Antibody Fv variants against a bacterial carrier domain-containing protein

The target was a bacterial carrier domain-containing protein: MDIKEKLAALEDMMELDAGTLTPETLLSDIEEWDSLSALSYVVMMKDDFGKKVTGDVVRGFKTVKDIMDTME

The starting Fv, numbered sequentially along its heavy (H:) and light (L:) chains, was: VH: EVQLVQSGAEVKKPGESLKISCKGSGYTFEDYLIGWVRQMPGKGLEWMGDIVPFFGRTTYSEKFKVQVTISADKSISTAYLQWSSLKASDTAMYYCARAGDQSYRTLYGALDYWGQGTLVTVSS VL: DIVMTQTPLSLSVTPGQPASISCRSSQSLLRRDGGNALHWYLQKPGQSPQLLIYKASDRFSGVPDRFSGSGSGTDFTLKISRVEAEDVGVYYCSQNKRSPRTFGQGTKVEIK

Predicted complex (target, then binder):
Amino acid sequence: MDIKEKLAALEDMMELDAGTLTPETLLSDIEEWDSLSALSYVVMMKDDFGKKVTGDVVRGFKTVKDIMDTME
Amino acid sequence: EVQLVQSGAEVKKPGESLKISCKGSGYTFEDYLIGWVRQMPGKGLEWMGDIVPFFGRTTYSEKFKVQVTISADKSISTAYLQWSSLKASDTAMYYCARAGDQSYRTLYGALDYWGQGTLVTVSS
Amino acid sequence: DIVMTQTPLSLSVTPGQPASISCRSSQSLLRRDGGNALHWYLQKPGQSPQLLIYKASDRFSGVPDRFSGSGSGTDFTLKISRVEAEDVGVYYCSQNKRSPRTFGQGTKVEIK
């Protein structure tokens, strides 16, 4: 996935309008980054990328880029 | 074979603390959102809040966020709903429920399994 | 919070006749993938709620085909083509488009 596709997938997962996120956006500034969104990310990684992401990895995320860097 | 089994009915007085439980079995407990629903006598369903035990992160509806604490102990596959000081208005049936496989691809986050309910009665 | 409004609040139906329940949301429940984050539950007397319809129109496992859901955006309908005695209870619509999840007020379905 390219950068635009990763951002769009995350915007869709958090139900944000297109163009809302940048890689530099802080997750702490995103109200829609909640327990359901984080779980949806874990499921996406399993289903779409074949990766099992640990809770430690997710707890370490600070920016949207941190999430995007795992989506490969 | 997925089951959510809740702790038994409680009779309490105003000002007392209470912690009720919801034990999940037949699935990987920590990987699924579990939430709490209040049903006051003769009334409809109200979502109180939820937890994904994998993260320990909670989300509360505004009405309940200072009223209760939601927690989980993933080592025993159990979620909790807790009051520090009960009020008579807390008298209700409380259900736990699981969001399905949390994939928006299959059940779209629908609540596929529900506990049997815990009746909490708070009276003088 | 997204407000969910059901009509009617009570419905008395002759066995074998159809029933229809409306659910309106204060905001669109349509997700970017084209699905609607709208689900229907039935609470039979003395029981916990049970899932009937998810994603507006998809029947959950084991739900009879006399139950159907339709609608998109803000307006949704649950239909029972032929009401049976076992269908008695309170029907709730619910959304999870936005946190927190919310429920409609419920529609009590009774048999005449």

All structures and outcomes were computed, with nothing measured in the lab.

The H:F55→V variant was predicted to engage the target more strongly than the starting design did. In CDR-H2, the phenylalanine had lain against target A38, L39, V42 and V58. Valine kept only V58 of these and added a backbone hydrogen bond to target R59, while H:F54 reached target V42 and V53 and H:D50 formed a hydrogen bond to target S35. The smaller hydrophobic side chain may have let its neighbours settle against the target's helices. The mutation was carried forward.

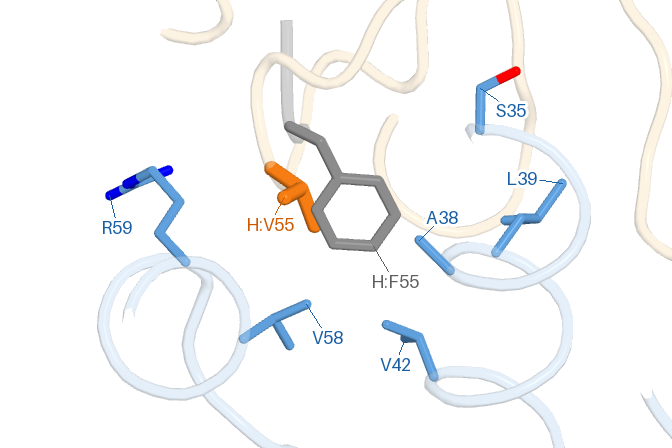
H:F55→V is shown with the old side chain in gray, the new one in orange, and target S35, A38, L39, V42, V58 and R59 in blue. Throughout, dashed lines are the polar contacts of just the one model drawn; the text counts only contacts that most of the models share.

Modelling L:S99→K suggested poorer binding than the best design so far. This CDR-L3 serine had hydrogen-bonded to target D34. Lysine made a salt bridge there and bonded to the backbone of target E31, but H:R57 lost its bond to the D34 backbone and H:R105 its salt bridge with target D47. Matching the local charge apparently did not repay the disturbance, and serine stayed.

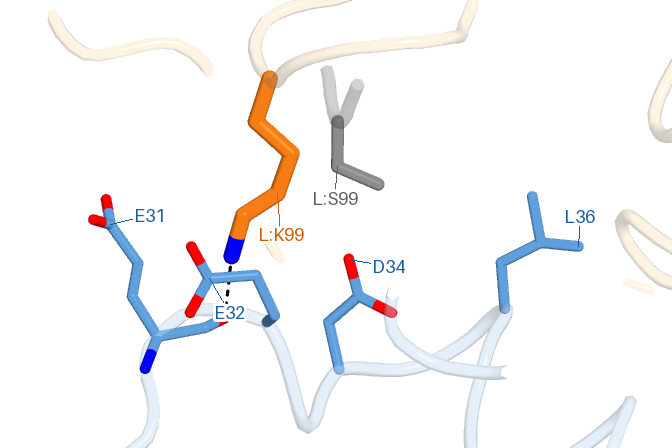
L:S99→K is shown beside target E31, E32, D34 and L36.

H:R57→F was likely an improvement in predicted binding. The CDR-H2 arginine had run along target W33, D34 and S35, hydrogen-bonding to the backbone of W33 and D34. Phenylalanine gave up those bonds but covered the same stretch and extended to target A38. Nearby, H:V55 gained target V42 and G55, and H:F54 moved from target T54 and G55 to K52. A flat, nonpolar ring seemed to suit this junction of loop and helix. The mutation joined H:F55→V in the best design so far.

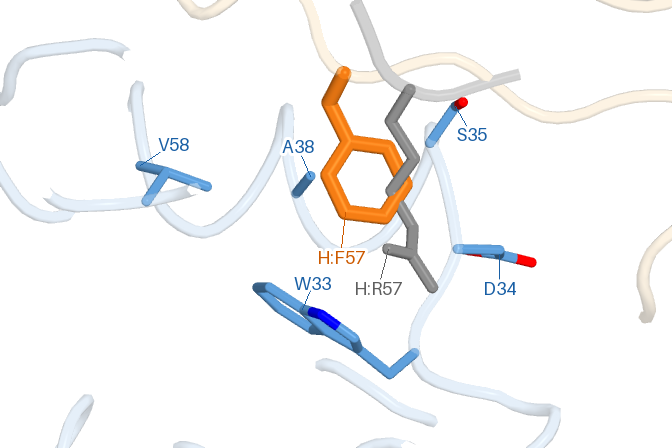
H:R57→F is shown with target W33, D34, S35, A38 and V58.

The computed outcome of H:Q102→I was a loss of binding. Both glutamine and isoleucine touched target L36 from CDR-H3, and nothing changed elsewhere, so the contacts did not explain the result. Glutamine was retained.

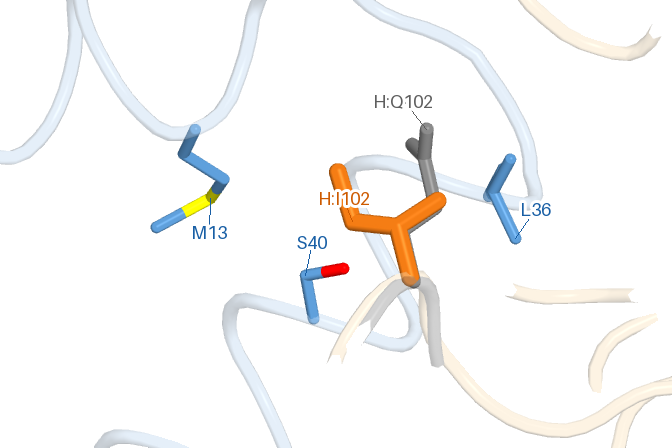
H:Q102→I is shown near target M13, L36 and S40.

The H:V55→T variant was expected to engage the target far less strongly than the best design so far. Threonine held on to target V58 and made a backbone hydrogen bond to R59, but lost the valine's contacts with V42 and G55. Because the two side chains are nearly the same shape, the probable cost was putting a hydroxyl in place of a methyl against a hydrophobic patch. Valine stayed.

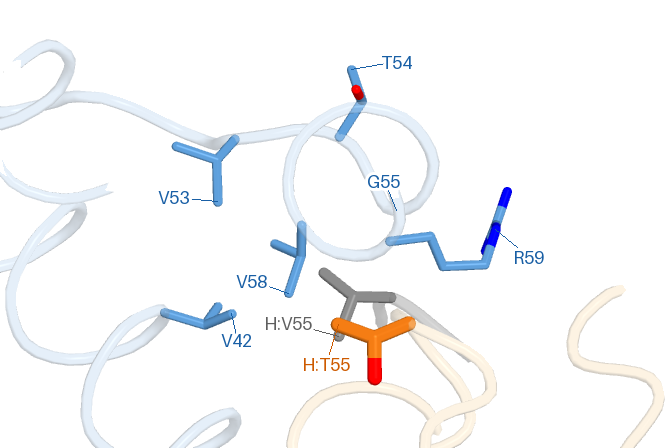
H:V55→T is shown with target V42, V53, T54, G55, V58 and R59.

The prediction for H:D50→A pointed to much poorer binding. The CDR-H2 aspartate had hydrogen-bonded to target S35, which alanine only grazed. The salt bridges from H:D31 to target K46 and from L:R32 to target D17 also disappeared. A methyl group cannot accept a hydrogen bond, and the size of the loss suggested that the bond to S35 helped seat the binder. Aspartate was kept.

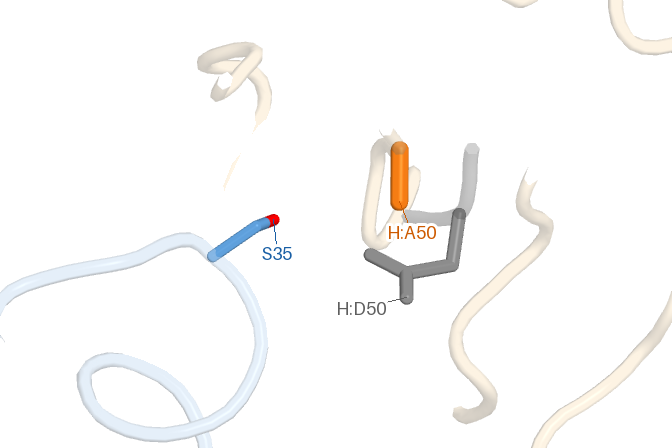
H:D50→A is shown next to target S35.

H:L33→W was likely a large setback for modelled binding. From CDR-H1, leucine had rested against target S35, L36 and L39. Tryptophan added a hydrogen bond to S35 but lost L39, while H:V55 came away from target V42, H:D101 from target S40 and H:D31 from target K46. The indole was probably too bulky for this central position and displaced the surrounding loops. Leucine remained.

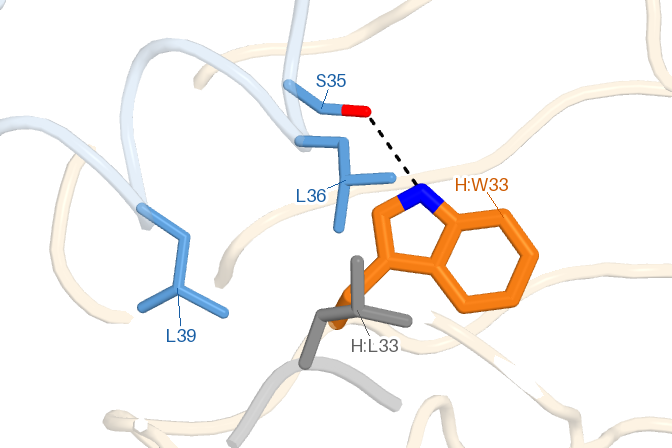
H:L33→W is shown against target S35, L36 and L39.

The predicted outcome of H:F57→N was a large loss of binding. Where the ring had spanned target W33, D34, S35 and A38, asparagine met only S35, with a backbone hydrogen bond. H:F54 also lost target K52, and H:V55 lost target V42. A short polar side chain seemed unable to replace the ring's broad surface, and the mutation was dropped.

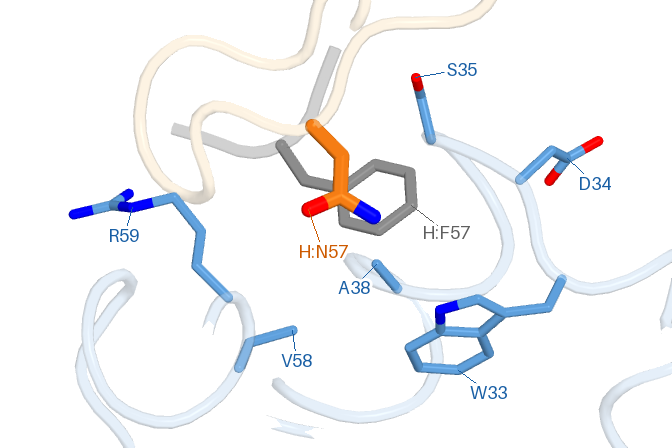
H:F57→N is shown with target W33, D34, S35, A38, V58 and R59.

As modelled, the H:F57→L variant engaged the target far less strongly than the best design so far. Leucine made a backbone hydrogen bond to target S35 but leaned on R59, leaving W33, D34 and A38. CDR-H3 shifted too, with H:D101 losing target L39 and S40 and H:Q102 moving from target L36 to L39 and V43. Hydrophobicity alone appeared insufficient here, and phenylalanine stayed.

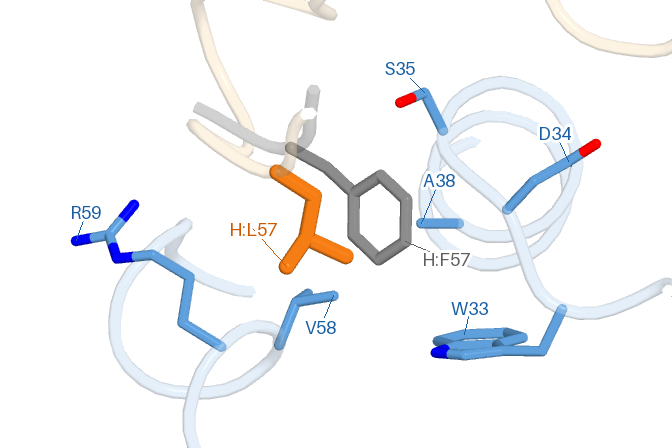
H:F57→L is shown among target W33, D34, S35, A38, V58 and R59.

Modelling H:R105→Y suggested essentially unchanged binding. In this design, neither arginine nor tyrosine made a lasting contact with the target from that CDR-H3 position, which probably explained the tolerance. The salt bridge between L:R32 and target D17 vanished at no evident cost. The mutation was not carried forward.

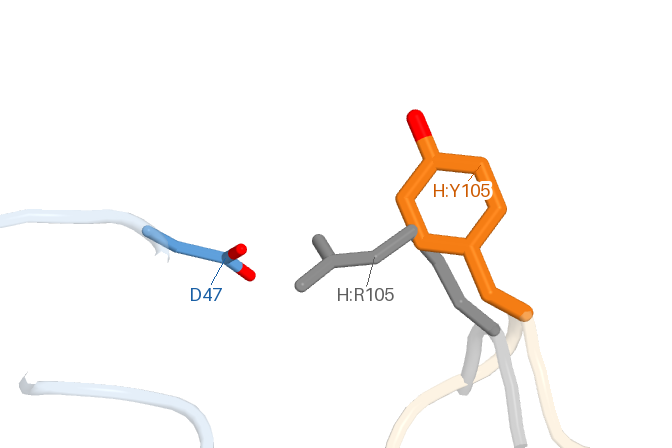
H:R105→Y is shown with target D47.

H:F57→Y was likely a setback for predicted binding. Tyrosine stayed against target S35 and A38 but no longer reached W33 and D34, and no other contacts changed. The added hydroxyl may have kept the ring from lying as it had along the target loop. Phenylalanine was retained.

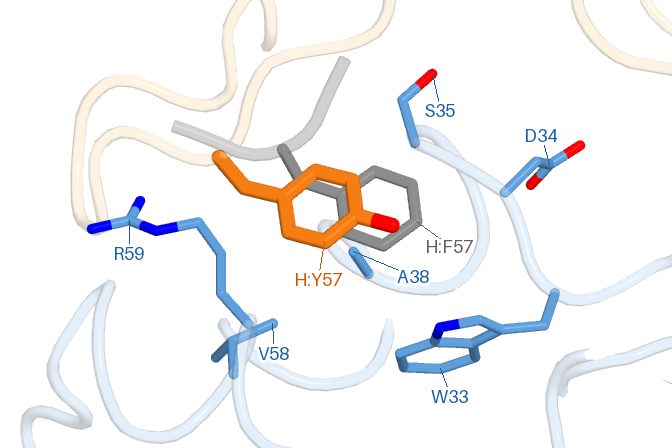
H:F57→Y is shown beside target W33, D34, S35, A38, V58 and R59.

The computed outcome of H:F57→V was a loss of binding. Like tyrosine, valine kept target S35 and A38 and lost W33 and D34, and it too was set aside. Both did less harm than asparagine or leucine, which had also lost A38. The series suggested that this position did best with a nonpolar surface reaching A38 and the W33–D34 loop at once.

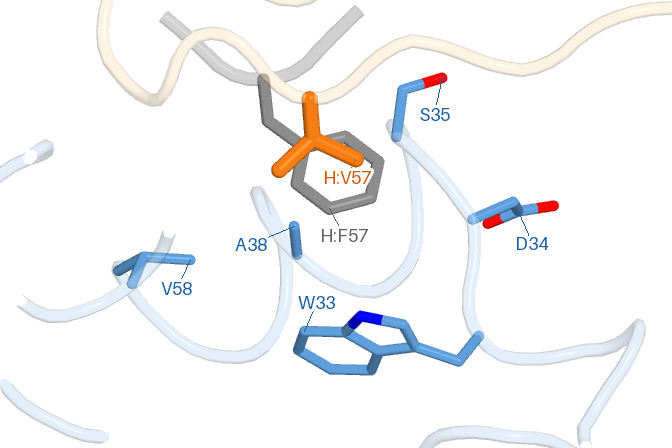
H:F57→V is shown with target W33, D34, S35, A38 and V58.

The H:F54→Y variant was predicted to engage the target about as strongly as the best design so far. This CDR-H2 ring kept its contacts with target V42 and K52 and added V53, while L:N96 lost target L36. The site seemed to accommodate a polar group, though the hydroxyl brought no clear benefit, and the mutation was not adopted.

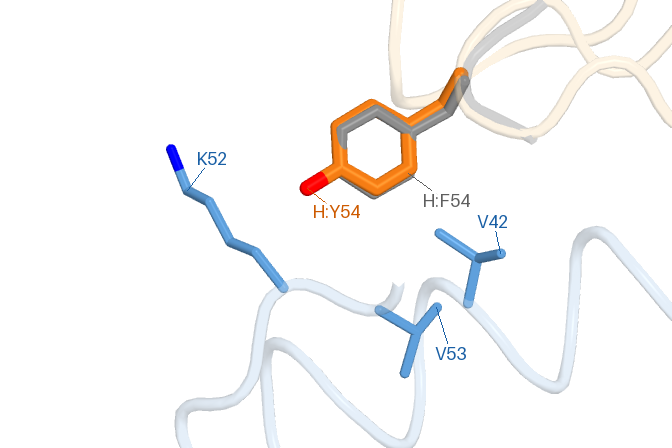
H:F54→Y is shown near target V42, K52 and V53.

The prediction for H:D101→R pointed to poorer binding. The CDR-H3 aspartate had sat against target L39 and S40, whereas arginine merely brushed V43. H:Y104 picked up target S40 and M44, and H:R105 paired with target D12, but H:Q102 and L:N96 both left target L36. The longer, oppositely charged side chain probably pushed the loop into a less favorable arrangement. Aspartate stayed.

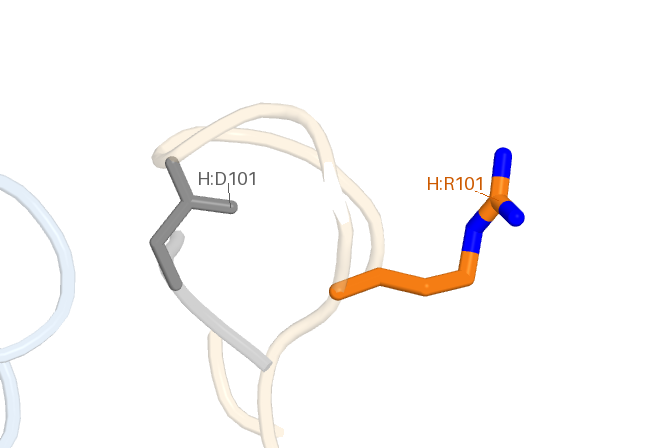
H:D101→R is shown with the old binder laid onto the new pose and no target residue close enough to be drawn.

H:T59→R was likely a large setback for modelled binding. This CDR-H2 threonine had hydrogen-bonded to both the backbone and the side chain of target S35. Arginine still bonded to S35, touched L36 and formed a salt bridge with D34, but the backbone bonds were gone. H:F54 and H:V55 also lost target K52 and V42, respectively. The short-range bonding around S35 seemed worth more than a new charge pair, and threonine was kept.

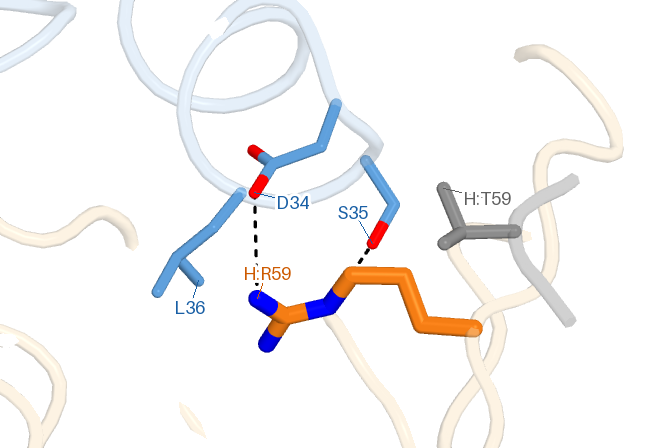
H:T59→R is shown with target D34, S35 and L36.

The predicted outcome of H:F54→E was a gain in binding. Glutamate kept the contact with target V42 and lost the one with K52, while H:Q102 and L:N96 left target L36 and L:R32 lost its salt bridge with target D17. These changes did not explain the gain. Longer-range attraction to target K46 and K52 was one possibility, consistent with uncharged tyrosine making no difference, but H:E54 formed no salt bridge. The mutation was carried forward.

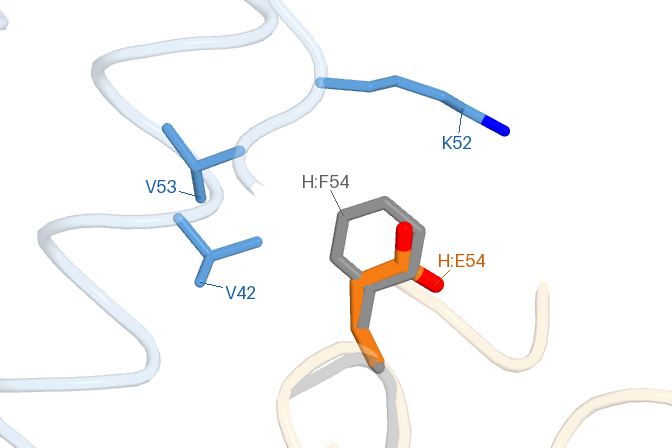
H:F54→E is shown beside target V42, K52 and V53.

The best design overall was H:F54→E/H:F55→V/H:R57→F, which had a confidently modelled interface and was predicted to bind far better than the start: VH: EVQLVQSGAEVKKPGESLKISCKGSGYTFEDYLIGWVRQMPGKGLEWMGDIVPEVGFTTYSEKFKVQVTISADKSISTAYLQWSSLKASDTAMYYCARAGDQSYRTLYGALDYWGQGTLVTVSS VL: DIVMTQTPLSLSVTPGQPASISCRSSQSLLRRDGGNALHWYLQKPGQSPQLLIYKASDRFSGVPDRFSGSGSGTDFTLKISRVEAEDVGVYYCSQNKRSPRTFGQGTKVEIK

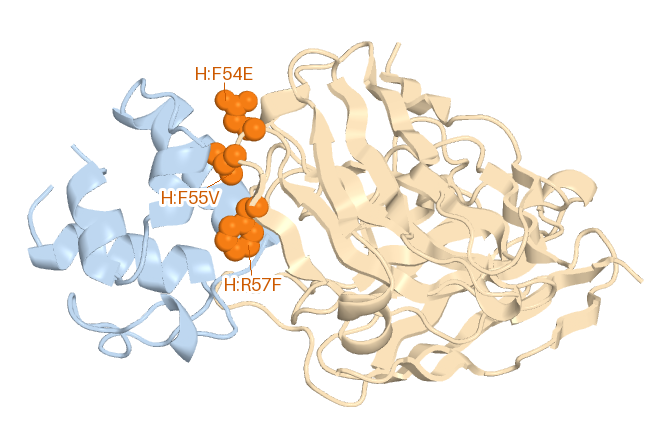
The whole final complex is shown with the target in pale blue, the binder in pale orange and the side chains of H:F54→E/H:F55→V/H:R57→F as orange spheres.

The predictions favored an interface carried mainly by CDR-H2, with short polar side chains at target S35 and closely fitted nonpolar ones beside them. H:D50 and H:T59 supplied the hydrogen bonds to S35. H:L33 covered target L36 and L39, alongside H:V52, which was not varied. Phenylalanine was the best residue tried at H:57, spanning target W33, D34, S35 and A38. At H:55, a small hydrophobic side chain suited the patch around target V42 and V58. Glutamate was preferred to either ring at H:54, and aspartate to arginine at H:101.

Around this core, H:E30 and H:D31 paired with target K46, L:R31 with target E15 and L:R98 with target E32, although no variant mutated those binder residues. The predictions argued against weakening the hydrogen bonding to target S35, placing a large ring at H:33 or H:55, making H:55 polar, or putting isoleucine at H:102. They also disfavored long basic side chains at H:59 and L:99, where a new salt bridge to target D34 came with poorer predicted binding.